The target was a YozE SAM-like domain-containing protein, and the sequence used may represent just one domain of it. The site was a mostly helical surface with adjoining loops, where acidic side chains bordered a hydrophobic patch.

Target sequence: MNFYNYMMKNHLNEKSPRGDLARDMKEDRDFPKNKTGKFKGWKRLIKNYLESQGACYDCMMTFEEAWKEYENCERKRLNLPLLKE

The binder was a 121-residue nanobody (VHH), starting from: QVQLVESGGGVVQPGRSLRLSCAASGFTLSVYFMGWYRQAPGKQRELVASISPFSGSTNYADSVKGRFTISRDNSKNTMYLQMNSLKPEDTAVYYCAKGANMYSAGVFEYWGQGTQVTVSS

A model of the two together, with the target as the first chain:
């Protein structure tokens, strides 16, 4: 599952900044859609996209927290070591 | 659904004050760029004031700087425009606007129905 689909499935209807991110992603046809695996490379690409759009620090923190949740979910599904911290 | 409802407009004499309100629903107001636009008859909409997400840094058009103050109350999910020392040239329909998404600066979408402000002697 890619990060886009993860956010649509888990956070689209959530009343929170994470939910606001998910809804804005849904309406943004240019939002990068990663493939599973290669987490560091895809995270950096999406992070660079958000920064190019003018994302503030707290928006970036919302993304970082959502990405960590997503990556650990995928690592568990793929039988990979979980992120420490 | 995203909704913006403006209120507080009216007819006032020059030099008086009005406070406009913009009640927001369907999103967290404080995590978006928010702004006030106005449109006088026969003119295009112009940005009057804006407030940045989170930190709440403000920006104003030169024609209203020092007279108007944008603010928000996050507990009520509401934005305000305090308009002091009103002039006839401030006569317009005032609209509140929401930033297109939480990560793009300076792009506004979603306009309310507007509230009429008329300043006449």
């Amino acid at each position: 599952m890619n990060f886009y689909n993860y956010m649509m499935k888990n956070h689209l209807n959530e009343k929170s900044p994470r939910g606001d991110l998910a809804r804005d992603m849904k309406e943004d046809r240019d939002f990068p859609k990663n493939k599973t695996g290669k987490f560091k490379g895809w995270k950096r690409l999406i992070k660079n996209y958000l920064e190019s759009q003018g994302a503030c620090y707290d928006c970036m923190m919302t993304f970082e927290e959502a990405w960590k949740e997503y990556e650990n979910c995928e690592r568990k599904r793929l039988n990979l070591p979980l992120l420490k911290e | 659904q995203v909704q913006l409802v403006e209120s507080g407009g009216g007819v006032v004499q020059p030099g008086r004050s009005l406070r406009l309100s913009c009640a927001a629903s369907g999103f967290t107001l404080s995590v978006y760029f928010m702004g006030w636009y106005r449109q006088a008859p026969g003119k295009q909409r112009e940005l009057v004031a804006s407030i940045s997400p989170f930190s709440g840094s403000t920006n104003y058009a030169d024609s209203v700087k020092g007279r108007f103050t944008i603010s928000r109350d996050n507990s009520k999910n509401t934005m305000y425009l305090q308009m002091n020392s009103l002039k006839p040239e401030d006569t317009a329909v005032y609209y509140c606007a929401k930033g297109a998404n939480m990560y793009s600066a300076g792009v506004f979408e979603y306009w309310g129905q507007g509230t009429q402000v008329t300043v006449s002697s």

Numbering runs sequentially along each chain and follows no antibody scheme. The target's site included Asp20, Asp24, Asp28 and Asp58, along with the less polar Pro17, Leu21, Leu50, Ala55, Cys56 and Cys59. All structures and outcomes here were computed, so treat them as plausible predictions that no experiment has checked.

Each variant was compared with the parent, meaning the best design up to that point. Changed residues always belong to the binder, and the partners they touch belong to the target.

## Trial 1: F54W/N101D/Y103H

Phe54 in CDR2 rested against the target's Cys56 and Asp58. In CDR3, Asn101 touched Asp24, while Tyr103 lay among Leu21, Leu50, Gln53, Ala55 and Cys59, hydrogen bonding to Asp28 and, backbone to backbone, to Ala55.

Predicted affinity fell, and the variant could not be placed reliably. Asp101 probably brought unwelcome negative charge to an acidic surface, and histidine may have filled the tyrosine's space poorly.

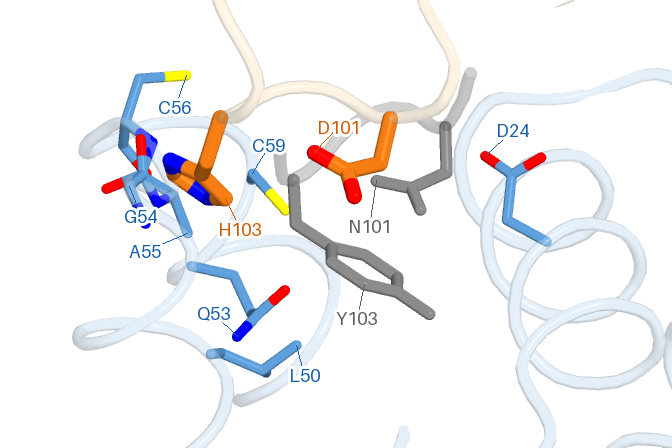
Y103H and N101D laid onto the parent's pose near target Asp24, Leu50 and Ala55, with old side chains gray, new ones orange and target residues blue. Here and below, any dashes link polar atoms that lie close in one sampled model; the text goes by what most predictions agree on, which may be fewer bonds.

## Trial 2: Y32F/F54V/Y103K

Alongside Phe54 and Tyr103, this trial changed Tyr32 in CDR1, which touched Asp20 and hydrogen bonded to Asp24. The result was a fall in predicted affinity, with no dependable binding geometry. Lysine might seem suited to an acidic target, but its charge apparently could not offset the loss of two rings and the Tyr32 hydroxyl.

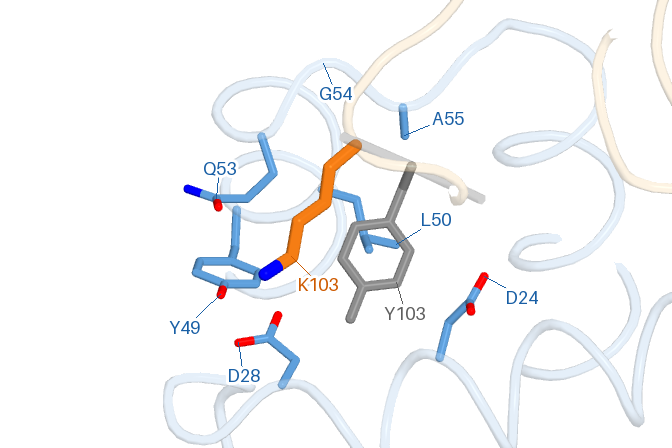
Y103K among target Asp24, Asp28, Leu50 and Ala55.

## Trial 3: Y32N/F54H/N101Y

Tyr32 and Asn101 both met Asp24 in the parent, and Phe54 covered Cys56 and Asp58. Replacing all three lowered predicted affinity and left the new contacts uncertain. Smaller, more polar residues at 32 and 54 may have given up useful packing, though the bulkier Tyr101 could also have contributed.

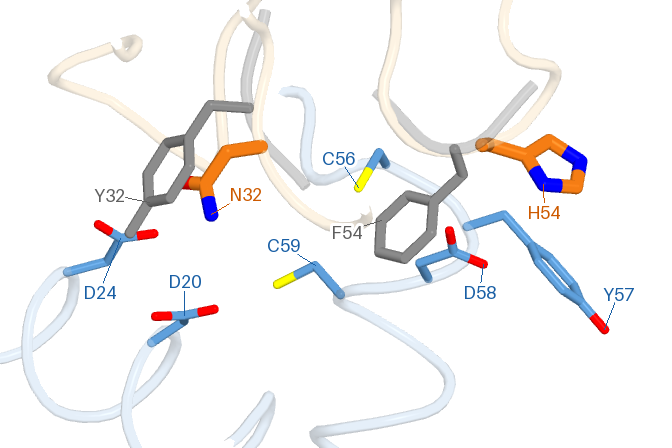
F54H and Y32N beside target Asp20, Asp24, Cys56 and Asp58.

## Trial 4: Y32F/M102D/S104T

Met102 lay against Asp20, Leu21 and Cys59, with its backbone hydrogen bonded to Asp24. Tyr32 also bonded to Asp24, while Ser104 only grazed Gln53.

Predicted affinity dropped, and no trustworthy pose emerged. M102D was the natural suspect, since it put a carboxylate where a nonpolar chain had sat near two target aspartates, but its effect was not isolated.

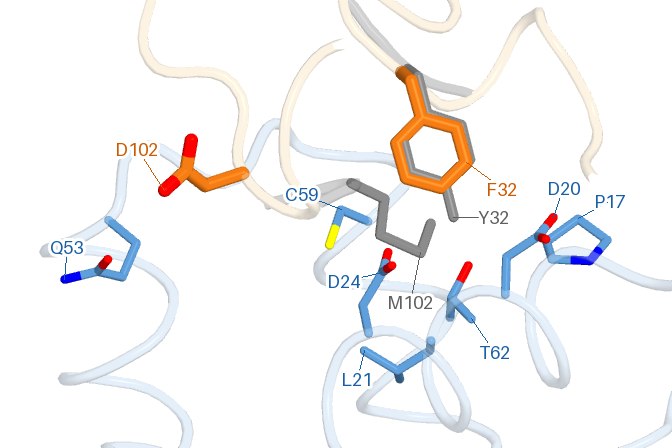
M102D and Y32F overlaid on the parent's pose, with target Asp20, Leu21, Asp24 and Cys59.

## Trial 5: A105P

Ala105 in CDR3 made only glancing contact with Gln53. With proline there, predicted affinity fell and the binding mode became uncertain. Proline restricts the backbone and removes an amide hydrogen, which this parent's loop may have tolerated badly.

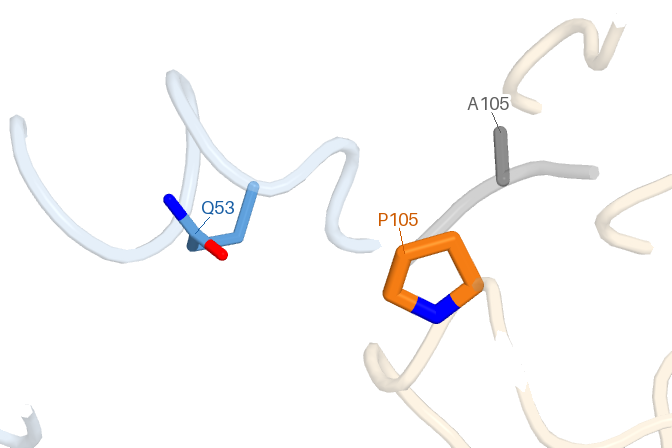
A105P next to target Gln53.

## Trial 6: N101H

Asn101, which leaned on Asp24, was changed on its own. Predicted affinity went down. There was no reliable complex to explain why, although the larger ring may have been hard to accommodate in this version of CDR3.

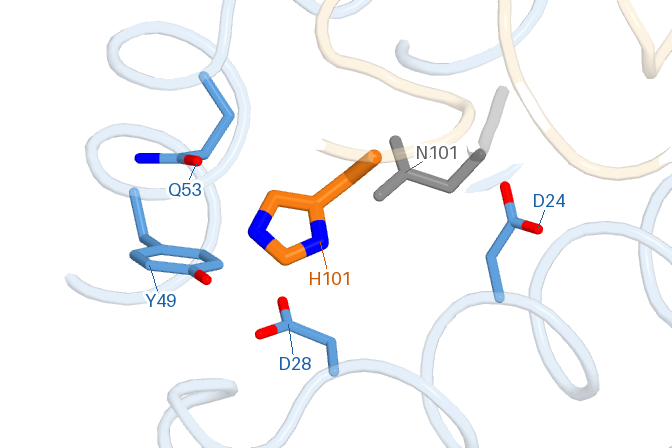
N101H with target Asp24, Asp28, Tyr49 and Gln53.

## Trial 7: V31L/Y32L/A105I

Val31 touched Pro17 and Asp20, Tyr32 spanned Asp20 and Asp24, and Ala105 brushed Gln53. This aliphatic set reduced predicted affinity and gave no convincing pose. Leucine cannot reproduce the tyrosine's side-chain hydrogen bond, which was one plausible cost. The starting design remained the parent.

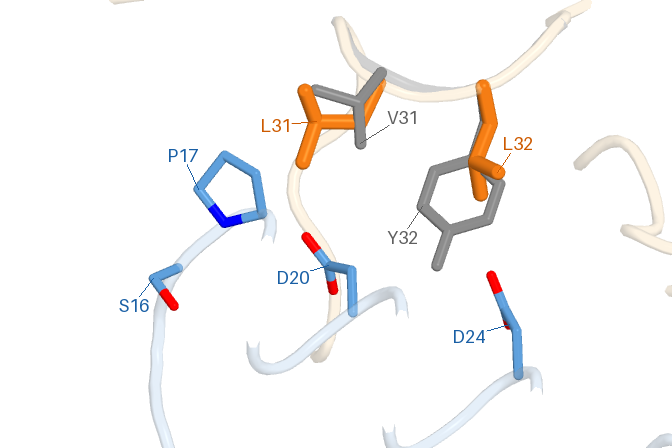
V31L and Y32L placed on the parent's pose near target Ser16, Pro17, Asp20 and Asp24.

## Trial 8: F33A/N101H/S104T

Phe33 in CDR1 had no consistent contact with the target, Asn101 touched Asp24, and Ser104 skimmed Gln53. Predicted affinity rose sharply, and all three changes were carried forward.

His101 reached both Asp24 and Asp28, reasonable partners for a polar ring, while Ala33 stayed off the interface and Thr104 remained marginal. Elsewhere, Phe54 gained Cys59, Met102 gained Pro17, and Tyr103 lost Cys59 but formed a hydrogen bond to the Asp24 backbone. Since N101H alone had been unfavorable, the accompanying changes mattered. Perhaps removing the bulky Phe33 let CDR3 settle differently, but no variant tested that separately.

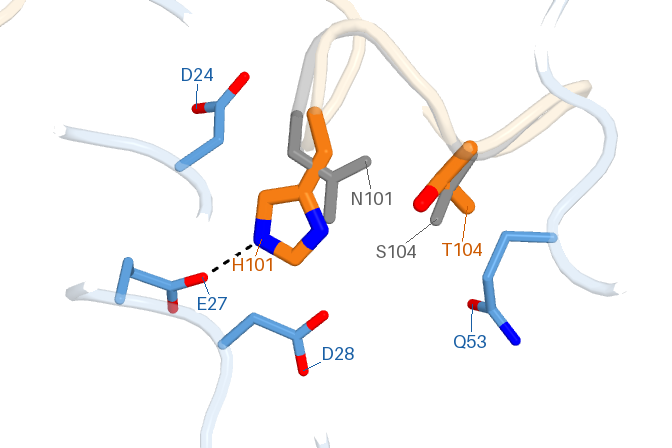
N101H and S104T with target Asp24, Glu27, Asp28 and Gln53.

## Trial 9: M102V/T104N

In the new parent, Met102 contacted Pro17, Asp20, Leu21 and Cys59, whereas Thr104 hardly reached Gln53. A steep fall in predicted affinity followed, without a credible pose. Short, branched valine probably could not span the surface that methionine had covered, though Asn104 may have shared the blame.

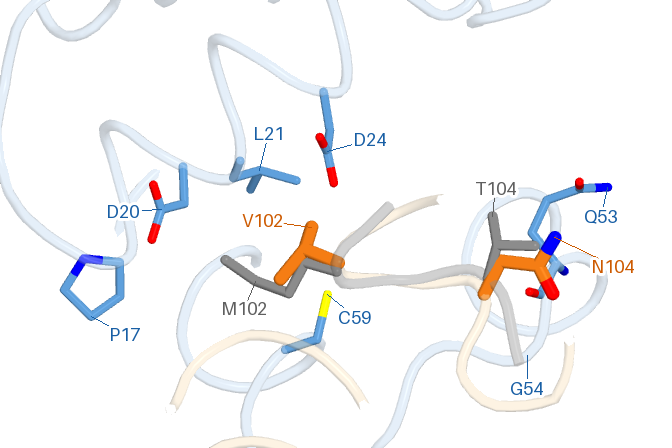
M102V and T104N near target Pro17, Leu21, Gln53 and Cys59.

## Trial 10: F54K/M102Y/T104S

Phe54 lay over Cys56, Asp58 and Cys59, sharing that last partner with Met102, and Thr104 sat at the fringe by Gln53. Predicted affinity fell heavily, and the complex was too uncertain to read. Any attraction between Lys54 and Asp58 was presumably outweighed by lost ring packing or an awkward fit for the rigid Tyr102.

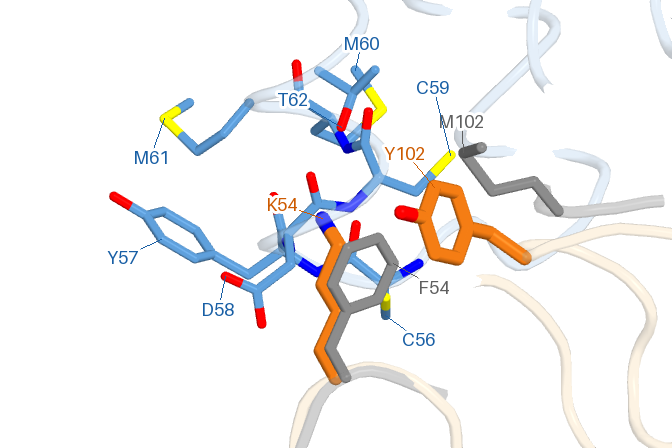
M102Y and F54K superimposed on the parent's pose by target Cys56, Asp58, Cys59 and Thr62.

## Trial 11: F54M

This change tested Phe54 and its contacts with Cys56, Asp58 and Cys59 in isolation. The drop in predicted affinity was large.

Met54 kept only Asp58. The binder's Pro53 picked up Cys56 and Tyr103 regained Cys59, but Val31 lost its packing against Asp20, as did Tyr103 against Asp24. Hydrophobicity alone seemed insufficient at 54, where the broad, flat phenyl ring probably helped seat the whole binder.

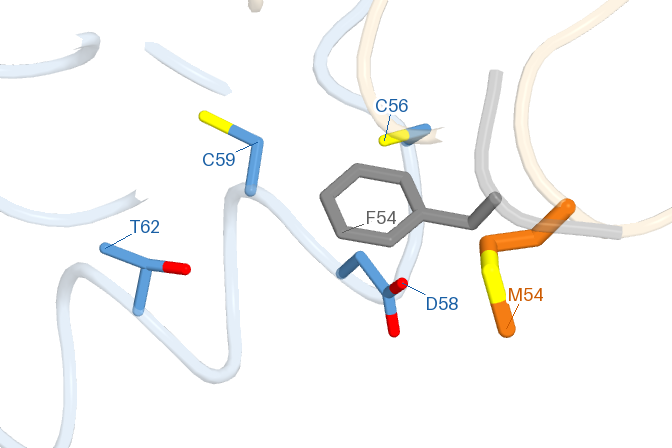
F54M against target Cys56, Asp58, Cys59 and Thr62.

## Trial 12: G99A

Gly99, at the base of CDR3, made no lasting contact with the target. Predicted affinity rose with alanine, and this variant became the parent.

Ala99 did not engage the target either, so contacts did not explain the gain. Alanine allows fewer backbone conformations than glycine and may have steadied the loop in its binding shape.

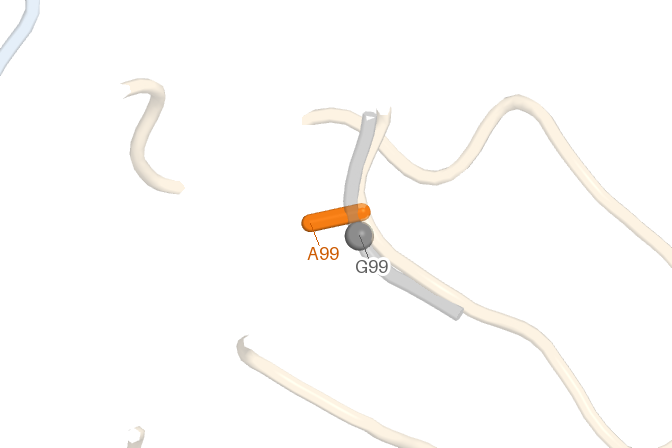
G99A, with no target residue near enough to be drawn.

## Trial 13: F27N/H101K

The binder's Phe27 only just reached Asp20, and His101 sat against Asp24 and Asp28. Together these changes sent predicted affinity far down.

Asn27 made a hydrogen bond to Asp20 and Lys101 kept both aspartate contacts, yet Tyr103 lost packing against the target's Asp24, Asp28 and Phe31. Locally sensible chemistry thus appeared to have unsettled a more valuable residue, though either change could have been responsible.

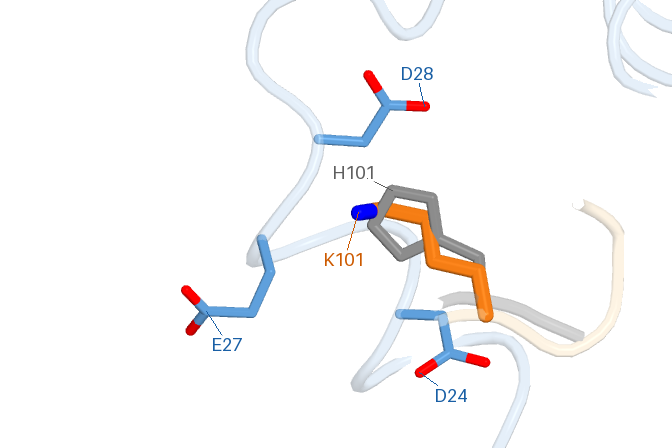
H101K facing target Asp24, Glu27 and Asp28.

## Trial 14: T104S/A105P

Thr104 lightly touched Gln53, and in this parent Ala105 shared a backbone-to-backbone hydrogen bond with it. Predicted affinity went up, and both changes were kept.

The restored Ser104 remained peripheral, while Pro105 gave up that bond and rested on the target's Gly54. The same proline had been unfavorable in trial 5. The intervening changes at 33, 99 and 101 may have produced a loop shape that proline could reinforce, although the serine's contribution here was not separated.

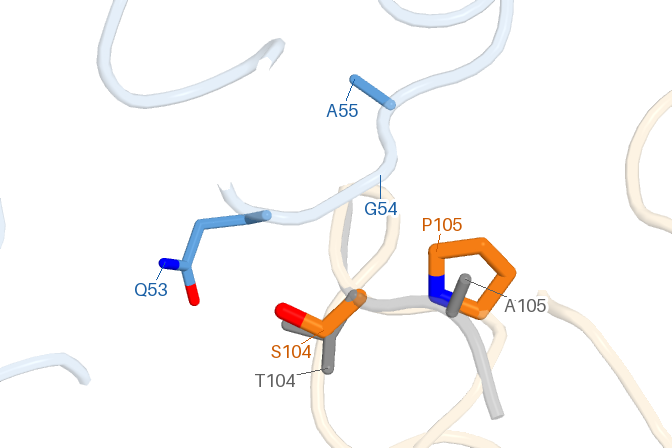
A105P and T104S beside target Gln53, Gly54 and Ala55.

## Trial 15: H101G/M102F

His101 contacted Asp24 and Asp28, and Met102 now reached Thr62 as well as Pro17, Asp20, Leu21 and Cys59. Predicted affinity plunged, leaving no well-defined pose. Glycine likely loosened the loop while removing the histidine contacts, and phenylalanine may have been too inflexible for methionine's space.

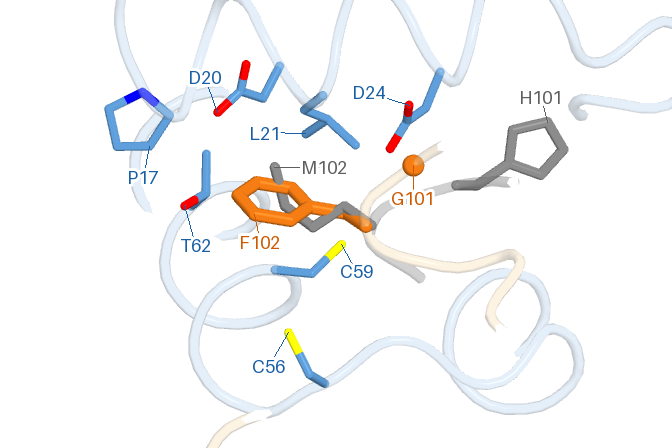
M102F and H101G with target Asp20, Leu21, Asp24, Cys59 and Thr62.

## Trial 16: T28L/F54Y/Y103V

Thr28 hydrogen bonded to Asp20 through both side chain and backbone, and Phe54 covered Cys56, Asp58 and Cys59. Tyr103 occupied a pocket lined by the target's Leu21, Phe31 and Leu50, bonding to Asp28 and the Asp24 backbone.

Predicted affinity fell a long way, and the new contacts could not be assigned. Valine probably left much of that pocket empty, with the other changes possibly adding to the cost.

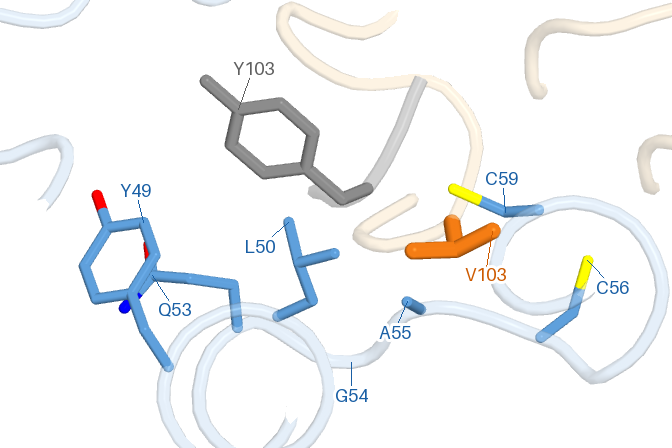
Y103V mapped onto the parent's pose near target Leu50, Gln53, Ala55 and Cys59.

## Trial 17: T28I/M102I/Y103F

Thr28 held Asp20, Met102 stretched between Pro17 and Thr62, and the Tyr103 side chain bonded to Asp28 and the Asp24 backbone. The outcome was a large fall in predicted affinity.

Phe103 preserved the ring packing and the backbone bond to Ala55 but lost the hydroxyl's bonds. Ile28 touched Ser16 and Pro17 and bonded to Asp20 only through its backbone. Ile102 contacted Leu21, Asp24 and Cys59 but no longer Pro17, Asp20 or Thr62, while the binder's Pro53 gained Cys56. The added packing apparently could not repay the lost hydrogen bonds and shorter reach.

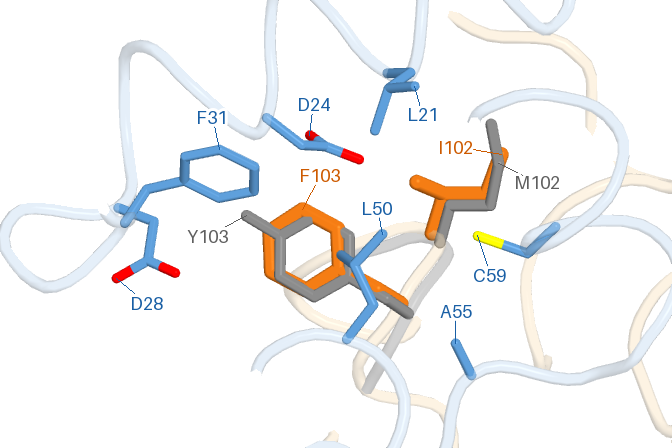
Y103F and M102I among target Leu21, Asp24, Asp28, Phe31 and Leu50.

## The best design and what the target wanted

The best design came from trial 14. It carried F33A/G99A/N101H/A105P and had much higher predicted affinity than the start, although its modelled interface was only moderately certain.

Final sequence: QVQLVESGGGVVQPGRSLRLSCAASGFTLSVYAMGWYRQAPGKQRELVASISPFSGSTNYADSVKGRFTISRDNSKNTMYLQMNSLKPEDTAVYYCAKAAHMYSPGVFEYWGQGTQVTVSS

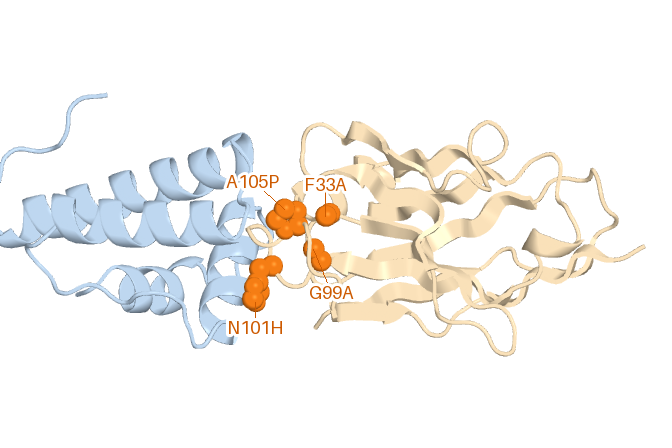
The whole final complex, with the target pale blue, the binder pale orange and side chains that differ from the start as orange spheres.

The predictions favored an interface centered on the binder's Met102 and Tyr103. Position 102 suited a long, flexible, nonpolar chain lying across the target's Leu21 and Cys59. Position 103 suited a ring that filled the pocket and offered a hydroxyl to Asp28. Both were only replaced alongside other changes, so those preferences remained inferences. The evidence was more direct for the binder's Phe54, where even methionine was a poor substitute.

Around this core, the predictions favored polar partners for the target's aspartates: Thr28 for Asp20, Tyr32 for Asp24, and His101 for Asp24 and Asp28, with Val31 adding packing against Pro17. They also favored alanine at binder positions 33 and 99 and proline at 105, probably for loop shape. His101 and Pro105 appeared in improved designs only in combination with other changes.

Variants that stripped the interface hydroxyls, shortened or stiffened residue 102, or replaced the rings at 54 and 103 all had lower predicted affinity. So did those adding aspartate or lysine at the interface, which suggested that this acidic site wanted close fit and well-placed hydrogen bonds more than extra charge.